How does a small protein hold on to a surface that is partly greasy and partly charged? This site on nitric oxide synthase from Micrococcaceae sets a loop bearing tryptophan and isoleucine beside helices rich in acidic side chains. A partner has to cover the nonpolar groups without stranding the polar ones. The candidate here is a 64-residue minibinder. Every structure and binding outcome below comes from modeling the two proteins together, not from measurement.

The target sequence, possibly one domain of the enzyme: MAQTTKDIRIIFGSESGGGELTAEDIAESLPQGFHARVESMADVDVSTLTDGAFLFVICSTYGEGELPMGAQPFHEALTSARPDLTGLRYAVLGRGDKSYLKTFAQGSAIIDSMLTELGAERLGEICHHDASDWSIGDEFAVEWAGGIIEGLIMEKVPS

The starting binder: QNYTPFDYEILAFIDREFSKYRPNVGQKEIKIVGEAAMREFGVTKDTIYRIGHAIKAIIRRARQ

Backbone model:
């Protein structure tokens, strides 16, 4: 039985271009044999989320805990259509200004909560990255994603 | 991307600044150059991200 999670979707939602830049860095970093698609959350057809790809969610927090404009259509589609996401596995990277200690991670938490409510399974904890770091050449995100991918590979390899 | 003449001025500055660090361009150098561009042109981090694809290309060349 061949691996079933070589297809990777990377979706991003941010107020600026930072999420896309990070998502592209992750896509470019994937090992040989993985196929990545980078999509704006604003453009994702939520009915396709269970097509077998593993999902990376790159989501920032806007202001004092709001979803960024780029993530709002995705959240609206999930709440309206309420697709059954059983079988979807995903991991979340949230970016926020940690000087807003109570709210810096709320954007990613809103998306995570909706995905979980609809039946998806989060791999690991939500990763929190301080927005003070730059999204250009995002080595933090690449290292995080690499760890997730390594874990997926190890699941498929018999000892 | 359709960049304005002002965008190209920022990119030219960034290219010159990254050349000072080649081939060793990591997160530290990216932060230094990005902050310098914001100061030089009076722009925000959001503006730098809007031209980020071109900056990534500059970084790739600087790392060669």
């Amino acid at each position: 039985m061949a691996q079933t999670t070589k297809d990777i979707r990377i979706i991003f939602g941010s107020e600026s271009g930072g999420g896309e830049l990070t998502a592209e860095d992750i896509a470019e970093s994937l090992p040989q044999g993985f196929h990545a698609r980078v999509e704006s959350m604003a453009d994702v057809d939520v009915s396709t989320l269970t097509d077998g790809a593993f999902l990376f969610v790159i989501c920032s927090t806007y202001g004092e805990g709001e979803l960024p404009m780029g993530a709002q259509p995705f959240h609206e589609a999930l709440t309206s259509a309420r697709p059954d996401l059983t079988g979807l596995r995903y991991a979340v990277l949230g970016r926020g200004d940690k000087s807003y200690l109570k709210t810096f991670a709320q954007g990613s938490a809103i998306i995570d909560s909706m995905l979980t409510e609809l039946g998806a399974e989060r791999l690991g904890e939500i990763c929190h990255h301080d927005a003070s770091d730059w999204s250009i050449g995002d080595e933090f995100a690449v290292e995080w994603a690499g760890g997730i991918i390594e874990g997926l590979i190890m699941e498929k390899v018999p000892s | 991307q359709n960049y304005t003449p002002f965008d190209y001025e920022i990119l030219a500055f960034i290219d010159r600044e990254f050349s000072k660090y080649r081939p060793n361009v990591g997160q530290k150098e990216i932060k230094i150059v990005g902050e310098a561009a914001m100061r030089e042109f009076g722009v925000t981090k959001d503006t730098i991200y809007r031209i980020g694809h071109a900056i990534k290309a500059i970084i790739r060349r600087a790392r060669q």

Initially, the binder's second and third helices meet the target's loop around Trp134 and Ile136, and the third also reaches target Leu21, Glu24, Asp25, Glu28 and Glu139. Each step makes replacements in the reference, the leading binder at that point, and is judged against it.

The first step, Gly34→Phe + Ala62→Leu, is predicted to stabilize the complex. Glycine, in the second helix, only grazes target Trp134, whereas phenylalanine lies against both Trp134 and Ile136. Binder Ile30 and Lys31 lose contacts with that pair, while position 62, in the third helix, has no lasting contact either way. The ring covering nonpolar surface is the likelier cause, though it is not tested alone. This design becomes the reference.

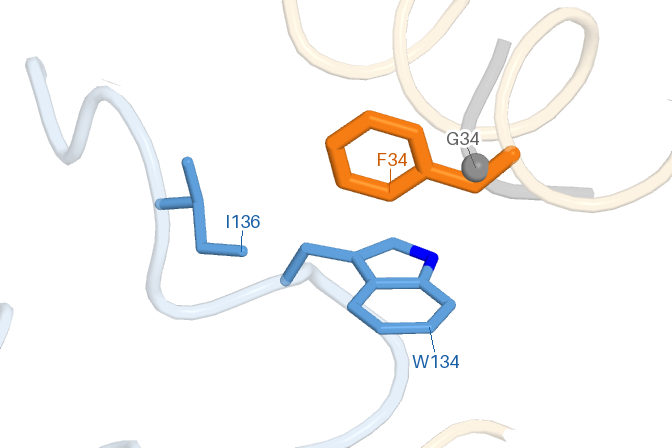
Gly34→Phe beside target Trp134 and Ile136, with the old side chain in gray, the new one in orange and target residues in blue. In every panel, a dashed line is a polar contact in that particular model; only those that persist from model to model count as bonds in the text.

Lys31→Arg + Tyr49→Arg is predicted to bind far worse, and the model finds no convincing placement for it. Binder Lys31, in the second helix, only brushes Trp134. Tyr49, in the third, nestles among target Gly18, Leu21, Trp134, Ser135 and Ile136 and hydrogen-bonds to the Ser135 backbone. A flexible, charged arginine is probably a poor substitute in those largely nonpolar surroundings.

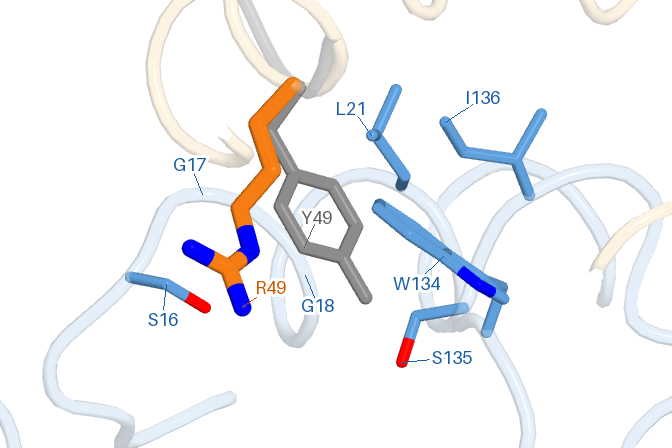
Tyr49→Arg, overlaid on the reference pose, with target Gly18, Leu21, Trp134, Ser135 and Ile136.

With Pro5→Ala + Lys45→Arg, predicted binding improves, and both replacements are kept. Position 5, in the first helix, stays off the interface. Position 45, in the third, rests against target Trp134 as either residue. Arginine's flat, positive tip may suit the indole ring better, but no new contact explains the gain.

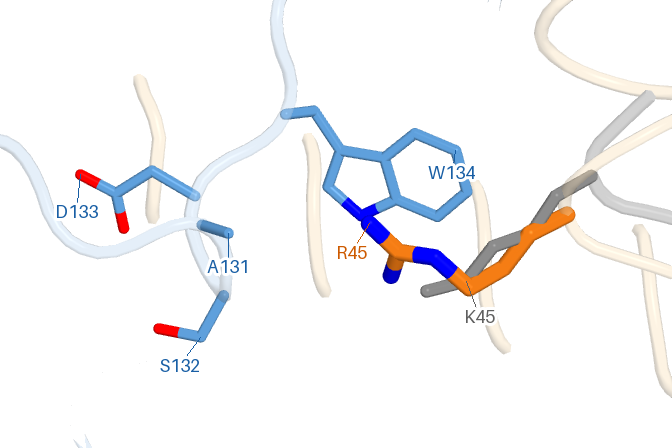
Lys45→Arg near target Ala131, Ser132, Asp133 and Trp134.

Ile30→Val + Tyr49→Leu is predicted to destabilize the complex severely, leaving its arrangement uncertain. In the reference, Ile30 of the binder's second helix touches target Trp134, and valine shortens its reach. Leucine keeps position 49 nonpolar but has neither tyrosine's ring nor its hydroxyl. Greasiness alone may not be enough there, though either replacement could contribute.

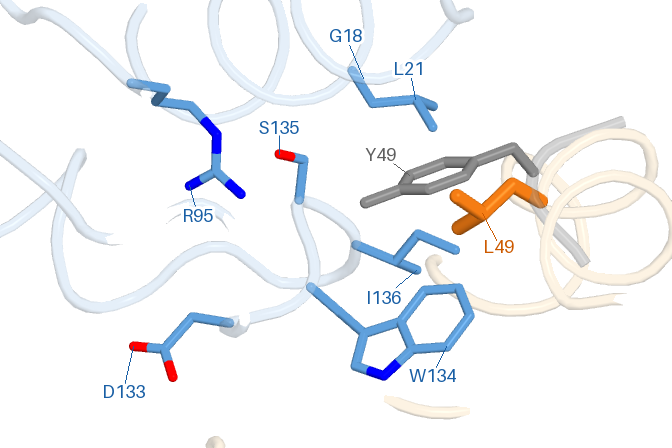
Tyr49→Leu, superimposed on the reference pose, among target Gly18, Leu21, Trp134 and Ile136.

For Val25→Leu + Arg45→Glu, the prediction is much worse binding. Position 25, in a binder loop, gives up only a glancing contact with target Glu139. Glu45 still touches Trp134, but it puts a negative charge near target Asp133, which is plausibly the larger cost.

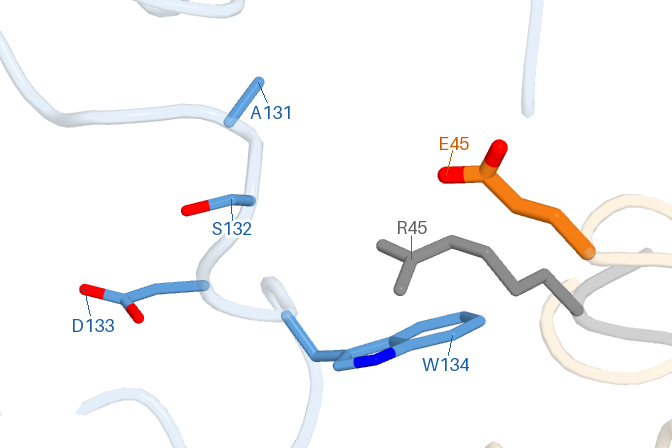
Arg45→Glu next to target Asp133 and Trp134.

Lys31→Val + Arg63→Leu is predicted to destabilize the complex greatly. In the current reference, Lys31 forms a salt bridge with target Asp133. Arg63, at the end of the third helix, forms another with Glu139 and hydrogen-bonds to the Gly137 backbone. Val31 merely skims Trp134, and Leu63 leaves the interface. New hydrogen bonds from binder Gln27 and Arg45 to the target backbone apparently cannot make up for the lost charge pairs.

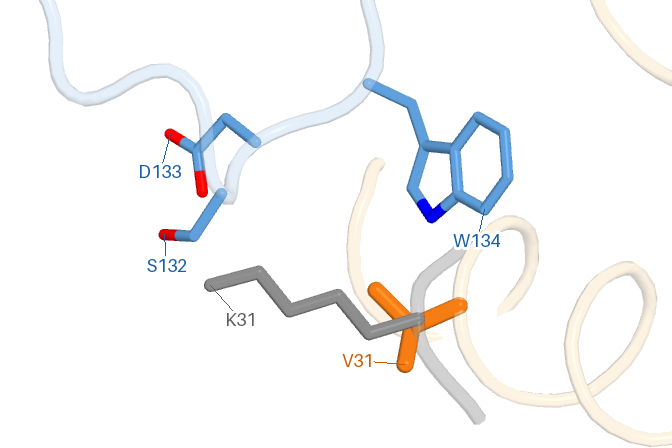
Lys31→Val alongside target Ser132, Asp133 and Trp134.

Ser19→Glu + Lys28→Pro is predicted to bind better and becomes the reference. Neither position, in the first and second helices respectively, holds a contact with the target before or after. Proline near the start of a helix might steady the binder's fold, but the contacts offer no explanation.

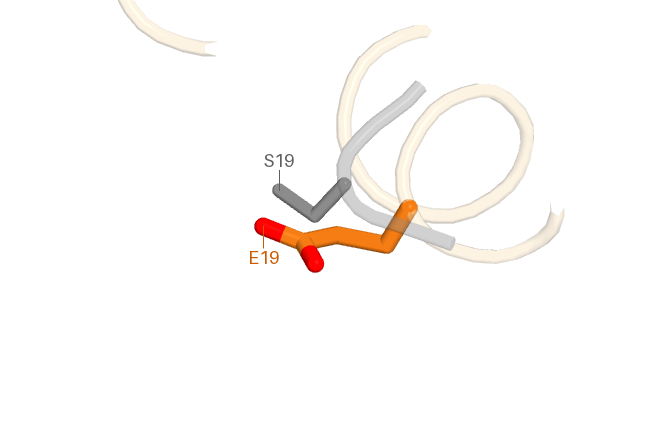
Ser19→Glu, with no target residue close enough to draw.

Pro28→Lys + Arg45→Glu brings a large predicted destabilization. Position 28 remains away from the target. In this reference, Arg45 hydrogen-bonds to the backbone of target Ala131, and glutamate loses that bond while still touching Trp134. Glu45 has now fared badly with different partners, which points toward the charge reversal, although undoing the proline may add to the loss.

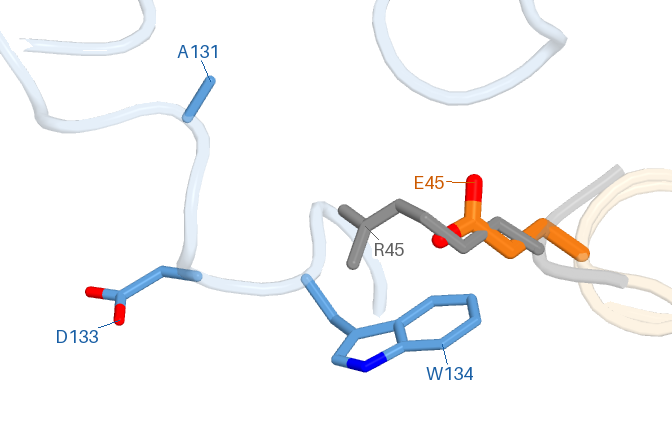
Arg45→Glu with target Ala131, Asp133 and Trp134.

Phe34→Met + Tyr49→His is predicted to bind far worse. Methionine keeps contact with target Trp134 but loses Ile136. Histidine still meets Gly18, Leu21 and Trp134 and gains a hydrogen bond to target Ser16, yet lets go of Ser135 and Ile136. Binder Ile59 also slips off Ile136, so poorer coverage of that side chain is a reasonable explanation.

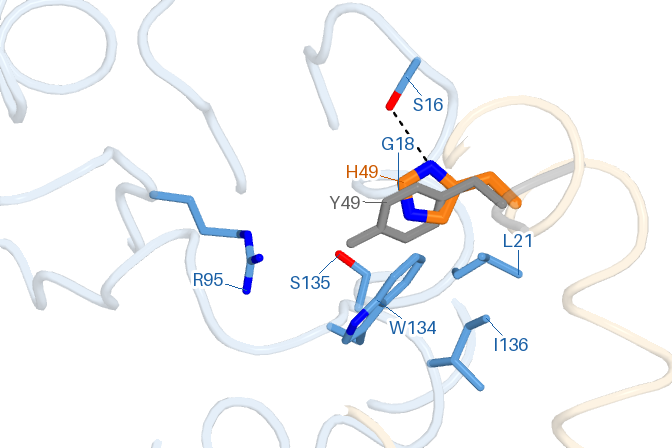
Tyr49→His amid target Ser16, Gly18, Leu21, Trp134, Ser135 and Ile136.

Predicted binding falls steeply with Gln27→Tyr + Lys31→Tyr, and no reliable bound structure emerges. In the reference, both second-helix residues touch target Asp133, with Gln27 hydrogen-bonding to the Trp134 backbone and Lys31 supplying the salt bridge. Tyrosines cannot pair charges with aspartate, and their bulk may crowd this polar edge.

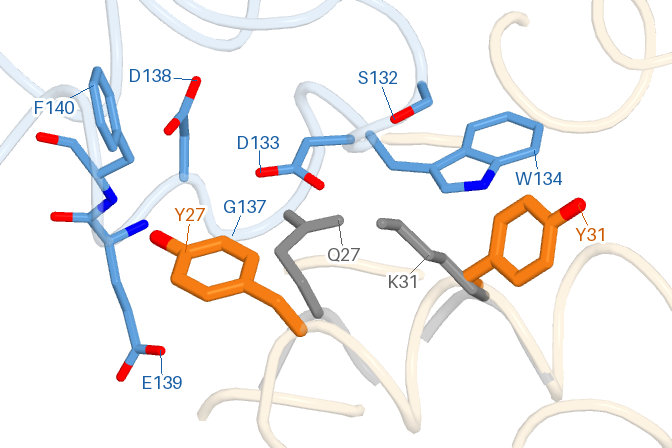
Gln27→Tyr + Lys31→Tyr, overlaid on the reference pose, near target Asp133, Trp134 and Gly137.

Phe34→Leu + Glu35→Asp is predicted to destabilize the complex. Leucine still reaches target Trp134 and Ile136, and Asp35, in the second helix, adds a hydrogen bond to Trp134 where glutamate had no regular contact. However, binder Gln27 and Lys31 part from Asp133, breaking the salt bridge, and Arg45 comes close to the like-charged target Arg95. These shifts may outweigh the added bonding.

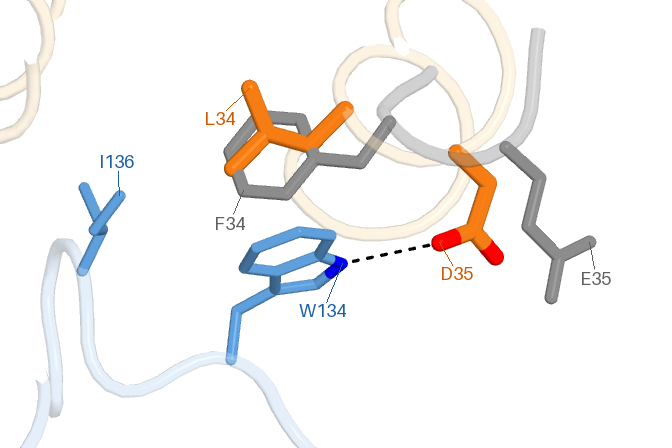
Phe34→Leu + Glu35→Asp beside target Trp134 and Ile136.

Tyr49→Val + Arg63→Ser is predicted to bind much worse, with no trustworthy placement on the target. Valine is probably too short to span Leu21 and the target loop as tyrosine does. Serine has neither the length nor the charge for arginine's salt bridge to target Glu139. The blame cannot be divided between them.

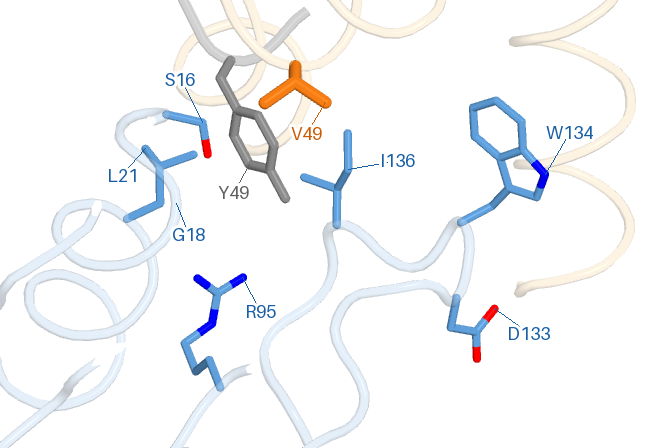
Tyr49→Val with target Gly18, Leu21, Trp134 and Ile136.

Worse binding is predicted for Phe34→Leu + Arg45→Lys. Both side chains still touch target Trp134, but this time leucine misses Ile136, as does binder Ile59. Lysine retains the positive charge without the hydrogen bond to the Ala131 backbone. Even these conservative replacements seem to loosen the fit around the loop.

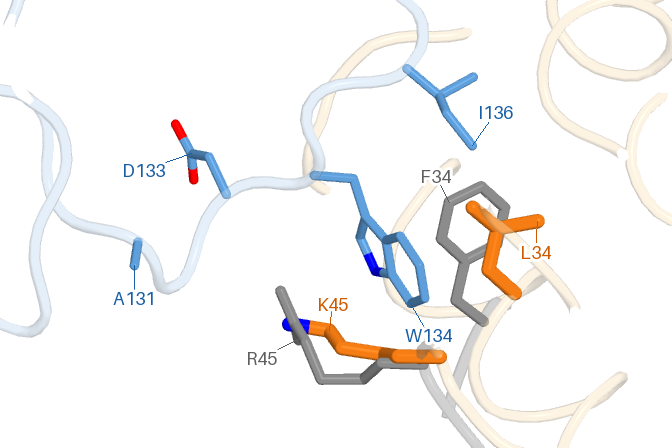
Phe34→Leu + Arg45→Lys near target Ala131, Asp133, Trp134 and Ile136.

Phe34→Leu + Arg45→Gln is predicted to destabilize the complex sharply. The contacts with target Ile136 and Ala131 are lost again, while those with Trp134 persist. This variant differs from the previous one only at position 45, so its larger drop comes from having glutamine in place of lysine. That supports the inference that positive charge matters there.

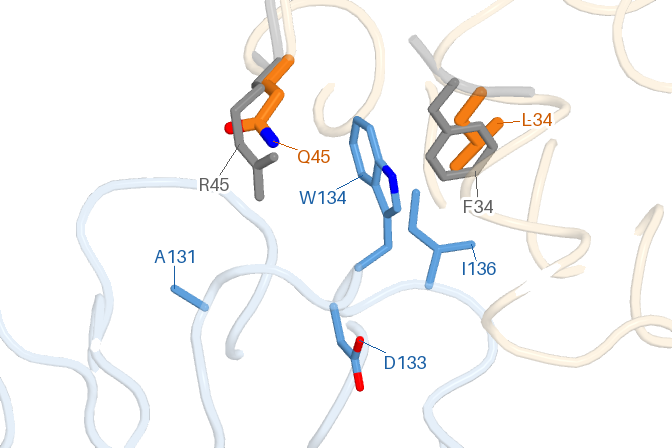
Phe34→Leu + Arg45→Gln with target Ala131, Asp133, Trp134 and Ile136.

Phe34→Met + Arg45→Lys is predicted to bind worse. Each touches target Trp134, but methionine lacks the Ile136 contact and lysine the Ala131 hydrogen bond. The rest of the interface holds, suggesting a local cost: flexible methionine may cover the nonpolar pair less well than a broad ring.

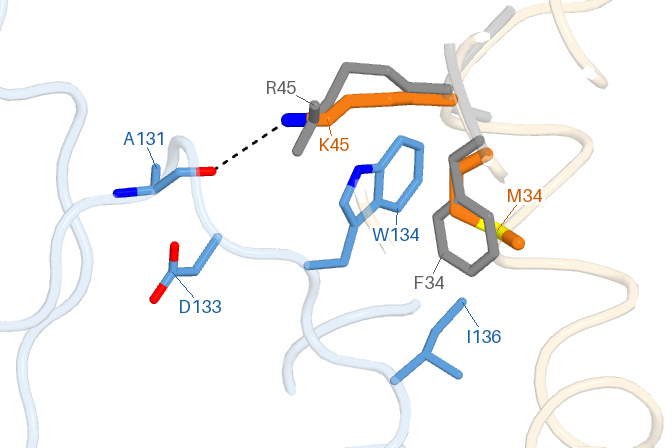
Phe34→Met + Arg45→Lys next to target Ala131, Asp133, Trp134 and Ile136.

With Phe34→Asn + Lys56→His, the model predicts major destabilization and cannot settle on how the proteins meet. Asparagine puts a small polar amide where phenylalanine covered target Trp134 and Ile136. Lys56, in the third helix, forms salt bridges with target Glu24 and Asp25, which a shorter, mostly neutral histidine is unlikely to sustain.

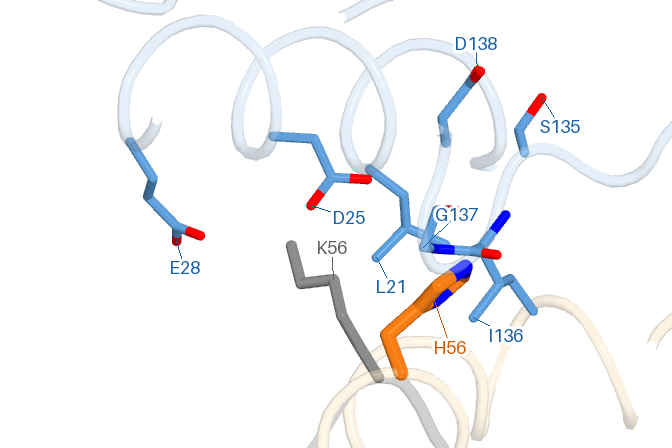
Lys56→His, superimposed on the reference pose, near target Leu21, Asp25 and Glu28.

The best design overall is therefore the reference from the seventh step, carrying Pro5→Ala + Ser19→Glu + Lys28→Pro + Gly34→Phe + Lys45→Arg + Ala62→Leu. It is predicted to bind far better than the start, with a confidently modeled interface.

Its sequence: QNYTAFDYEILAFIDREFEKYRPNVGQPEIKIVFEAAMREFGVTRDTIYRIGHAIKAIIRRLRQ

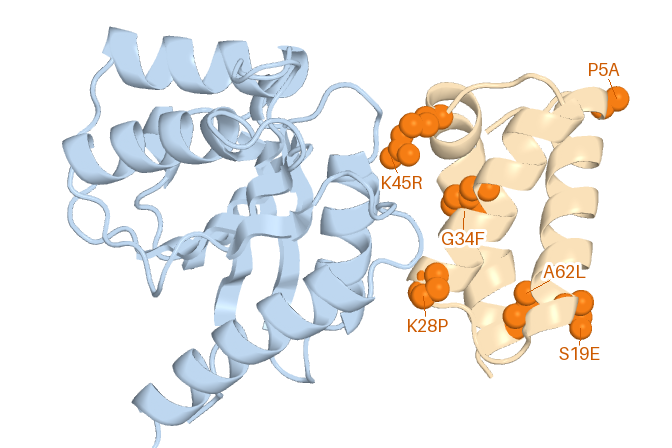
The final complex, with the target in pale blue, the binder in pale orange and side chains that differ from the start as orange spheres.

The predictions favor a nonpolar center with a positively charged rim. At the center, binder Phe34 and Tyr49 each cover target Trp134 and Ile136, with the tyrosine also reaching Leu21 and the Ser135 backbone. Binder Ile30, Met38, Ile48, Ile55 and Ile59 complete that patch. Position 45 does best with arginine, which touches target Trp134 and bonds to the Ala131 backbone.

Around the rim, long basic side chains meet the target's acids: binder Lys31 with Asp133, Lys56 with Glu24 and Asp25, Arg60 with Glu28, and Arg63 with Glu139. Binder Gln27 and His53 add hydrogen bonds to the target's Trp134 backbone and Glu24, respectively.

Since replacements came in pairs, individual roles remain largely inferred. Even so, the predictions argue against smaller or non-aromatic residues at binder positions 34 and 49, glutamate or glutamine at 45, and removing the positive charge at 31, 56 or 63.